Client: The target is an M67 family metallopeptidase from a Planctomycetota bacterium: MLEVARSIYEEMVAHAERAYPDECCGVMVGRLLGETNRVERIFEAANVAEVRRRDRFEMDPGGILVADGWARANGMDVVGFYHSHPDHPPVPSATDNERARPGFHDGYSFLILSIQKGKHAGGRSWTLSGDRLADEPLQIVAGR

The starting antibody Fv, numbered sequentially along each chain, is: VH: EVQLVESGGGLVQPGGSLRLSCAASGFALRLYPIHWVRQAPGKGLEWVASIFTLRGKTYYADSVKGRFTISADTSKNTAYLQMNSLRAEDTAVYYCAREDYYSGFDYWGQGTLVTVSS VL: DIQMTQSPSSLSASVGDRVTITCRASQSINNHLAWYQQKPGKAPKLLIYSADDLQSGVPSRFSGSRSGTDFTLTISSLQPEDFATYYCQQYKSKLLTFGQGTKVEIK

This is the structural model for those sequences.
């Protein structure tokens, strides 16, 4: 399950809306609480697909290094990643499923934000089950 | 620049133990999967073990499962392969390699020779 | 386990020839296939990743292709420095496997 405060969820939505019509991505940092990934902070990251490889979405390793460094300094962990689907539903694309790497991506939450005509149209969280992304509960909590 | 340097190879008797080291420089070991691949004299490449360092998940080939242990010390930027109950069939050059996200093994060390012989 | 069946086991060709090496996966691996070149006494070198993406610094005469579970490495015009053994490798699974290798000999 992914748990995120509304204010943090709105930060990710704002990033996704600013990036529209392009895909955005970032890193979610927080706490591993049993089967719950609780987000405490996010880090916006660059999408480097054009620069590094043919993949349409690829997070800059420098962005992950920064988020991991902050997480360790604050007694936390990287708990997942987010990206946006401009004008598409918040479900994994064929590319998203193809890029899922068993072993490497196990245990993370993958939040997908739908941005339709420049506006947030929903969000869903996914986790790797075998070699495919499966739906997991998303809890947007009040406060904080 | 990215570099991997293996060490700890040598001659060991059957049933003995040996620990290989893979010292990484030019990148944060914690962010990349690390793999051990071996090559017996005159033979092909055989995958041995992997560590997905960010969460510490480990995986082993059936031929070494229960005898070998891969680990990492991120404070030293170094991965290890602990080899126990060594057999003559484990004689090989052992390479460590980095997996770059979705791009296979982009950097390899030069290898360290392990000889298991009486 | 995902088996990688590589062919041929060896071949001889002349400088300038087009050389093709094939690798078949026992099940779908999507595009998670790499090709490596290994020269005697050296570590393997990554040539192709994601089935058809050329690694930085690798000459453009090397190319990869995919058709279902069949993968092909092509050297469009063989050069003397291409004498080596070539391996395919799947990285779709957390249990990784290599093909048996193809030794390319230059006449």
């Amino acid at each position: 399950m992914l748990e995120v405060a509304r204010s943090i969820y709105e930060e990710m939505v704002a990033h996704a809306e600013r990036a529209y019509p392009d895909e955005c991505c970032g890193v979610m940092v927080g706490r591993l609480l049993g089967e719950t990934n609780r987000v405490e902070r996010i880090f916006e990251a660059a999408n480097v697909a054009e620069v590094r490889r043919r993949d349409r979405f690829e997070m800059d390793p420098g962005g992950i290094l920064v988020a991991d460094g902050w997480a360790r300094a604050n007694g936390m962990d990287v708990v997942g990643f987010y990206h946006s689907h401009p004008d598409h539903p918040p479900v994994p694309s064929a590319t998203d499923n193809e890029r899922a790497r068993p072993g490497f991506h196990d245990g993370y939450s993958f939040l997908i934000l739908s941005i339709q005509k420049g506006k947030h149209a929903g969000g869903r969280s996914w986790t790797l089950s075998g070699d495919r992304l499966a739906d997991e509960p998303l809890q947007i909590v009040a406060g904080r | 620049e990215v570099q991997l340097v293996e060490s700890g190879g040598g001659l060991v008797q059957p049933g003995g133990s040996l620990r290989l080291s893979c010292a990484a420089s030019g990148f944060a070991l914690r962010l990349y999967p690390i793999h051990w691949v071996r090559q017996a004299p005159g033979k092909g490449l055989e995958w041995v073990a992997s560590i997905f360092t960010l969460r510490g998940k480990t995986y082993y080939a059936d031929s070494v499962k229960g005898r070998f242990t891969i680990s990492a010390d991120t404070s030293k930027n170094t991965a290890y392969l602990q080899m126990n109950s060594l057999r003559a069939e484990d004689t090989a050059v052992y390479y460590c390699a980095r997996e770059d996200y979705y791009s296979g093994f982009d950097y390899w060390g030069q290898g360290t020779l392990v000889t298991v012989s009486s | 386990d995902i088996q990688m069946t590589q062919s041929p086991s060896s071949l001889s060709a002349s400088v300038g020839d087009r050389v093709t090496i094939t690798c078949r996966a026992s099940q779908s691996i999507n595009n998670h296939l790499a090709w490596y070149q290994q020269k005697p006494g050296k570590a393997p070198k990554l040539l192709i990743y994601s089935a058809d993406d050329l690694q930085s610094g690798v000459p453009s005469r090397f190319s990869g292709s995919r058709s279902g579970t069949d993968f092909t490495l092509t050297i469009s015009s063989l050069q003397p420095e291409d004498f080596a053994t070539y391996y395919c490798q799947q990285y779709k699974s957390k249990l990784l496997t290599f093909g048996q290798g193809t030794k390319v000999e230059i006449k």

Consultant: Every structure and binding effect discussed here is computed rather than measured.

Client: What happens with heavy L54→H, heavy Y102→W and light Y49→L? L54 lies against target Y108, Y102 against target R99, and Y49 only grazes target R52.

Consultant: Predicted binding is weaker, so the starting design remains the baseline. H54 hydrogen-bonds to target Y108 and W102 reaches target F57, but heavy L31 loses target L65, and heavy R55 loses its hydrogen bond to the target V78 backbone. Those losses may outweigh the gains.

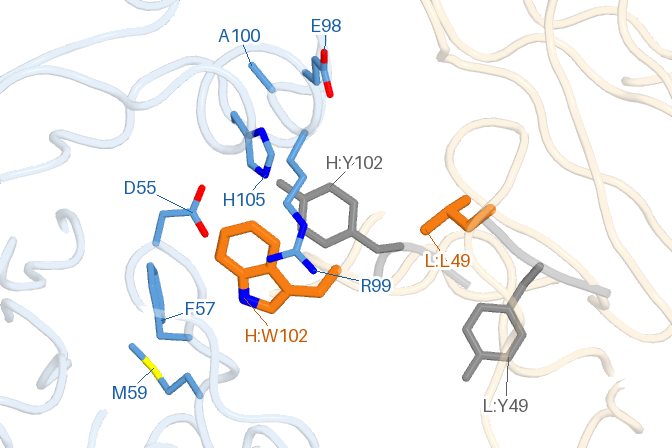
Heavy Y102→W and light Y49→L, with target F57 and R99; old side chains are gray, new ones orange and target residues blue. Only one of the repeated predictions is pictured each time, with dashes for its possible hydrogen bonds; the text goes by what most predictions agree on, which may be fewer bonds.

Client: And heavy R30→A, H35→Y and F52→D? R30 forms a salt bridge with target D68 beside R72, H35 brushes target R101, and F52 rests on target R101, G103 and F104.

Consultant: The calculation strongly disfavors this variant and finds no reliable binding arrangement. Putting a charge against F104 could be costly, but the three mutations cannot be separated.

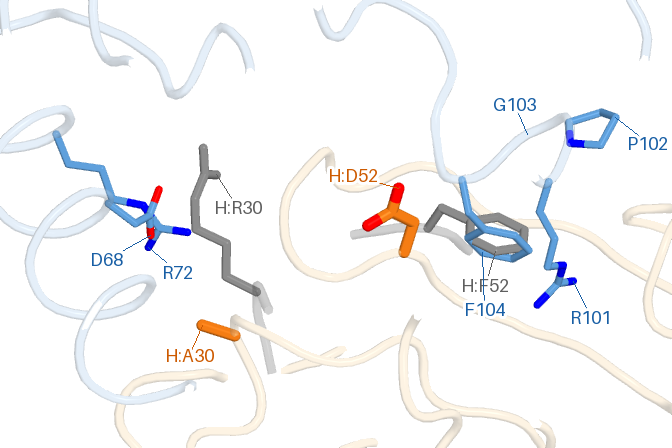
Heavy F52→D and R30→A, with target D68, R72, R101 and F104.

Client: How about heavy L31→I and L54→M? L31, in CDR-H1, contacts I64, L65 and D68 on a target helix, while L54, in CDR-H2, meets target Y108.

Consultant: The modelled interface improves, and this becomes the baseline. I31 keeps those contacts and adds target P61, while M54 trades Y108 for target I64 and V78. Heavy A28 and Y32 also reach the helix, so fuller coverage of its nonpolar face probably helps.

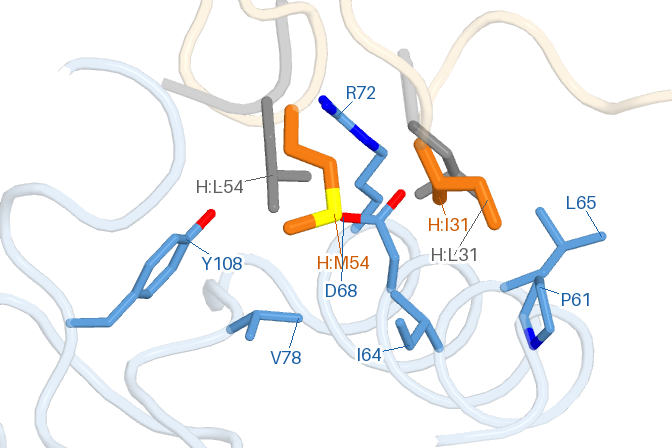
Heavy L31→I and L54→M, with target P61, I64, L65, V78 and Y108.

Client: What about heavy T58→I, heavy Y101→L and light H32→W? T58 has no lasting contact, and Y101 now touches target I64 and F104. H32 lies on target E98 and hydrogen-bonds to the target backbone there and at A100.

Consultant: Predicted binding is stronger, and all three are carried forward. The antibody shifts, with L101 meeting target P61 and I58 still making no steady contact. W32 keeps the E98 bond and spreads over target P102 and D131. Its broader ring may contribute, as may new contacts from heavy H35 and K57 to target F104.

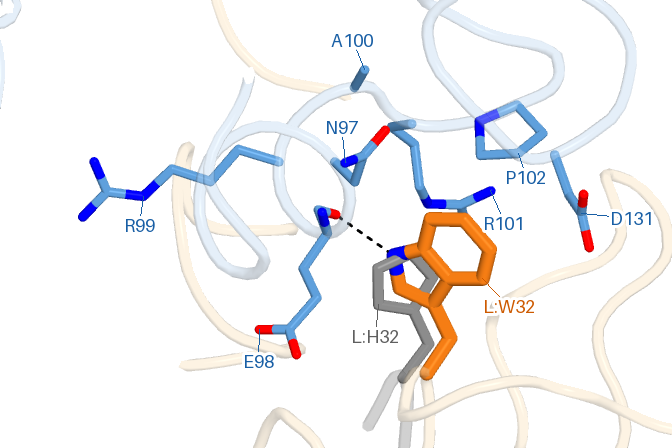
Light H32→W, with target E98, A100, P102 and D131.

Client: Heavy P33 sits against target F104, and heavy S50 just reaches it. What do P33→T and S50→D do?

Consultant: They are predicted to destabilize the complex, so the baseline stays. Both new residues touch F104, but heavy H35 no longer does. More polar surroundings, especially a carboxylate, probably suit that ring poorly.

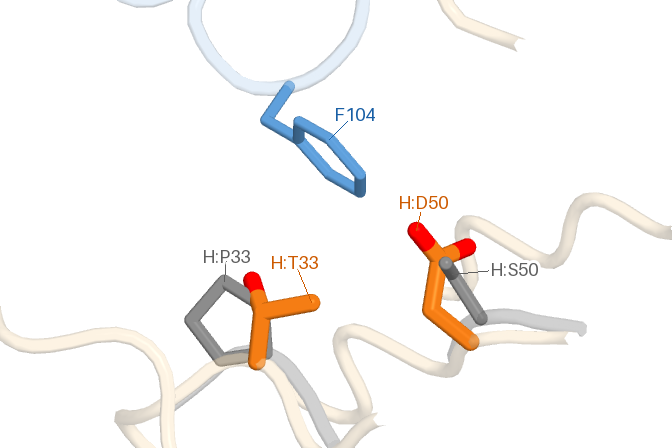
Heavy P33→T and S50→D, with target F104.

Client: And heavy K57→L with light K92→G? K57 also contacts target F104, while K92 forms a salt bridge with target D131.

Consultant: This pair is predicted to be beneficial and joins the baseline. L57 gives F104 a nonpolar neighbor, and heavy S50 now rests against the ring too. G92 gives up the salt bridge, but the backbone of light S93 gains a hydrogen bond to target R101. Either mutation could account for the improvement.

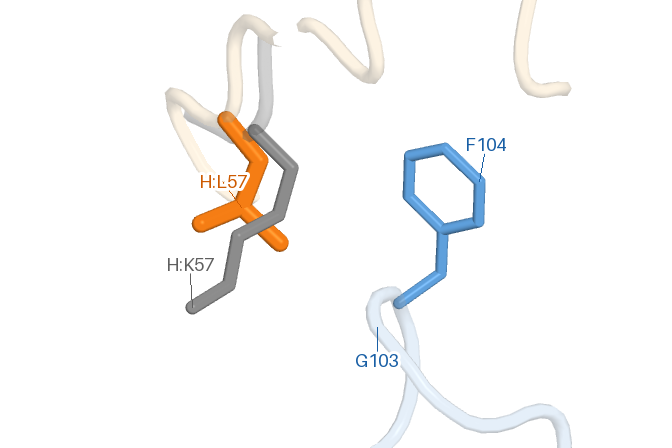
Heavy K57→L, with target G103 and F104.

Client: Suppose we take heavy I31→L with Y59→F. I31 covers target P61, I64 and L65, while Y59 lies on target G103 and F104 and hydrogen-bonds to the G103 backbone.

Consultant: The modelled interface deteriorates, and the baseline is unchanged. L31 misses P61, and F59, lacking the hydroxyl, keeps only F104. Both the poorer helix coverage and the missing hydrogen bond are plausible costs.

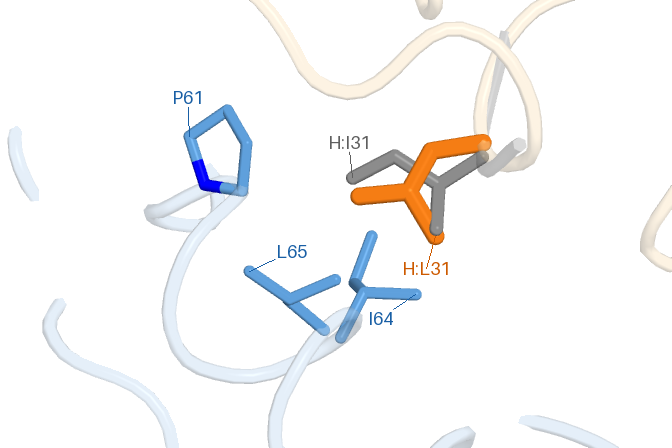
Heavy I31→L, with target P61, I64 and L65.

Client: What of heavy R55→F and Y102→F? R55 hydrogen-bonds to the target backbone at F104 and D106 and leans on target Y108. Y102, in CDR-H3, contacts target E58 and R99 and bonds to the target M59 backbone.

Consultant: Predicted binding is much weaker, with no dependable placement of the antibody. Phenylalanine side chains cannot supply those hydrogen bonds, which may explain why the baseline stays ahead.

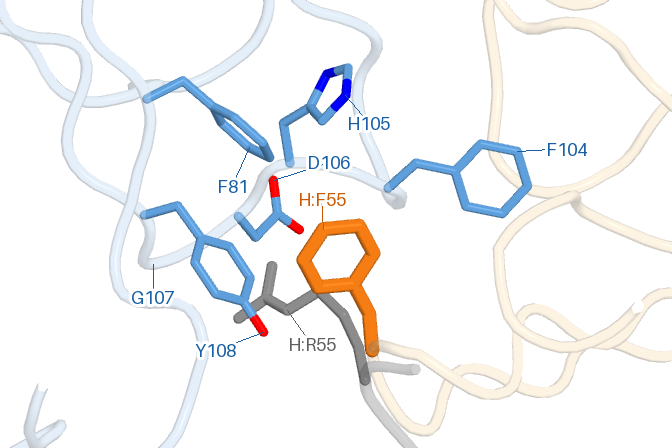
Heavy R55→F, with target F104, D106 and Y108.

Client: How do heavy R30→L and F52→L fare? R30 pairs with target D68 near R72, and F52 now contacts only target F104.

Consultant: They are predicted to be neutral and are not kept. L52 still meets F104, whereas L30 only skims the helix. The lost salt bridge may be offset by relief from the repulsion between R30 and target R72.

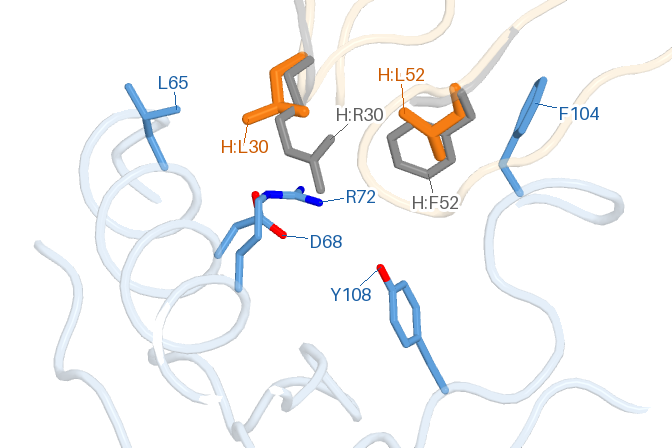
Heavy R30→L and F52→L, with target D68, R72 and F104.

Client: And heavy Y102→H with light S28→G? Y102 contacts target E58, M59 and R99, while S28 lightly touches target D131.

Consultant: Predicted binding is essentially unchanged, so the baseline holds. H102 keeps E58 and R99, exchanging the M59 hydrogen bond for one to R99. Another polar ring seems able to serve here, and losing the faint S28 contact appears to matter little.

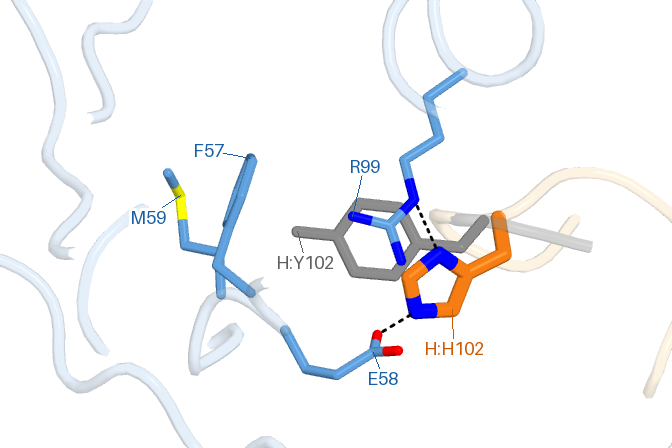
Heavy Y102→H, with target E58, M59 and R99.

Client: What about heavy R55→V and Y102→E? These replace the residue bonding to the target F104 and D106 backbone, and the ring beside target E58, M59 and R99.

Consultant: The variant is predicted to be highly deleterious. E102 gains a salt bridge with R99 but loses E58 and M59, and V55 retains only target Y108. Heavy L101 also leaves target P61 and I64. One new charge pair apparently cannot repay these losses.

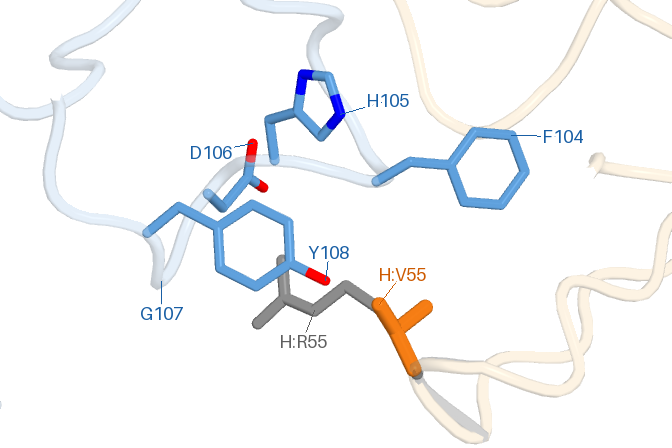
Heavy R55→V, with target F104, D106 and Y108.

Client: Then heavy Y59→I and Y102→W? The tyrosines hydrogen-bond to the target backbone at G103 and M59, respectively.

Consultant: The calculation disfavors the pair, leaving the baseline in place. I59 touches only target F104, while W102 contacts target F81 and R99 but leaves E58. Both backbone bonds disappear, and extra bulk at 102 does not seem to compensate.

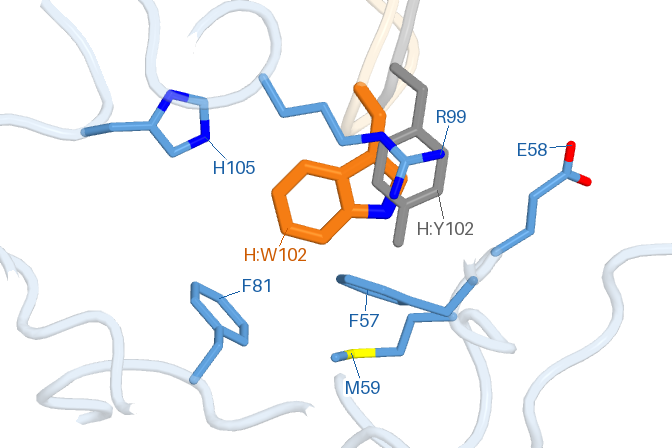
Heavy Y102→W, with target E58, M59, F81 and R99.

Client: Heavy Y32 rests on target P61, and heavy L101 on target P61 and I64. What follows from Y32→S and L101→R?

Consultant: The modelled interface deteriorates sharply. S32 loses contact, while the new arginine forms a salt bridge with target E58 and a hydrogen bond to the target M59 backbone. The antibody shifts, and heavy H35, S50 and R55 lose interactions with target F104. That disruption probably outweighs the polar gains.

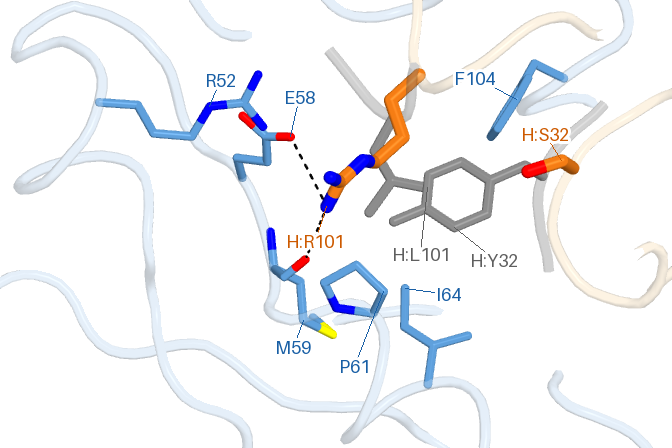
Heavy L101→R and Y32→S, with target E58, M59, P61 and I64.

Client: And heavy R30→Y, heavy E99→K and light S50→D? R30 and E99 form salt bridges with target D68 and R101, respectively, and light S50 grazes target E98.

Consultant: Together they are predicted to destabilize the complex greatly. Y30 hydrogen-bonds to target D68 and R72, K99 meets target F104, and light D50 takes over the pairing with R101. The antibody moves, and heavy I31 loses target P61 and I64. The charge reversal at 99 may drive this, though its effect is not isolated.

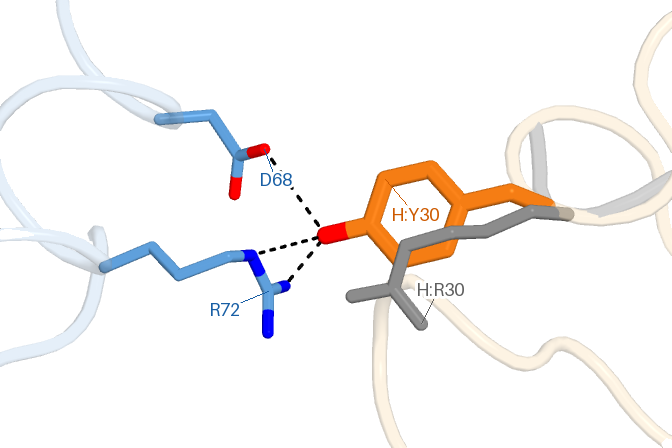
Heavy R30→Y, with target D68 and R72 and the old binder laid onto the new pose.

Client: What about heavy R30→P and L101→V? R30 contacts target D68 and R72, and L101 covers target P61 and I64.

Consultant: Predicted binding is far weaker, and the baseline stands. P30 scarcely reaches R72, V101 leaves the helix, and light N31 loses target E98. Valine may be too short, and proline may distort CDR-H1.

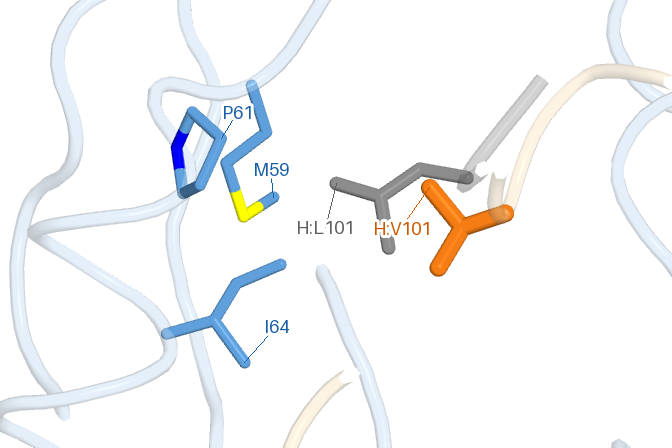
Heavy L101→V, with target M59, P61 and I64.

Client: Which design is best overall?

Consultant: The baseline carrying heavy L31→I, L54→M, K57→L, T58→I and Y101→L, plus light H32→W and K92→G. Its predicted binding is much stronger than the starting design's, and its interface is modelled with confidence.

Its sequence is: VH: EVQLVESGGGLVQPGGSLRLSCAASGFALRIYPIHWVRQAPGKGLEWVASIFTMRGLIYYADSVKGRFTISADTSKNTAYLQMNSLRAEDTAVYYCAREDLYSGFDYWGQGTLVTVSS VL: DIQMTQSPSSLSASVGDRVTITCRASQSINNWLAWYQQKPGKAPKLLIYSADDLQSGVPSRFSGSRSGTDFTLTISSLQPEDFATYYCQQYGSKLLTFGQGTKVEIK

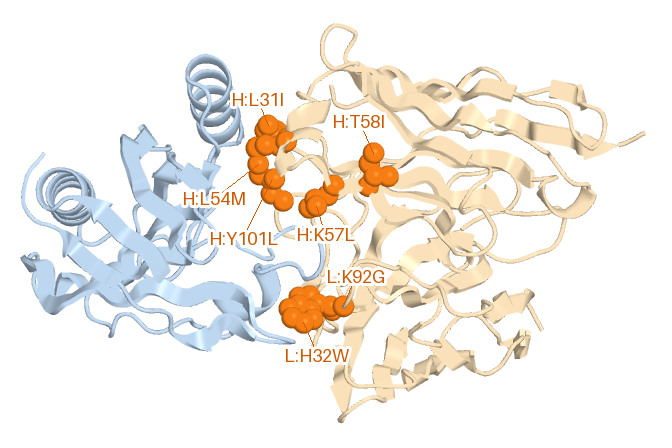
The final complex, with the target pale blue, the binder pale orange and side chains that differ from the start as orange spheres.

Client: What does this target want from a binder?

Consultant: The predictions favor nonpolar cover in two places. Heavy I31, Y32, M54 and L101 cover the target helix around P61, I64 and L65. Heavy P33, H35, S50, F52, L57 and Y59 surround target F104, with leucine apparently tolerated at 52.

Alongside these, they favor hydrogen bonds to the target backbone from heavy R55 and Y59, and a polar ring, tyrosine or histidine, at heavy 102. Target R101 is held by acidic heavy E99 and the backbone of light Y91 and S93, while the broad ring of light W32 spans target E98, P102 and D131.

They argue against acidic residues beside target F104, nonpolar replacements at heavy 55 or 59, charged or shorter side chains at heavy 101, and new salt bridges gained at the expense of packing. Since every variant combines mutations, these preferences for individual positions remain inferences.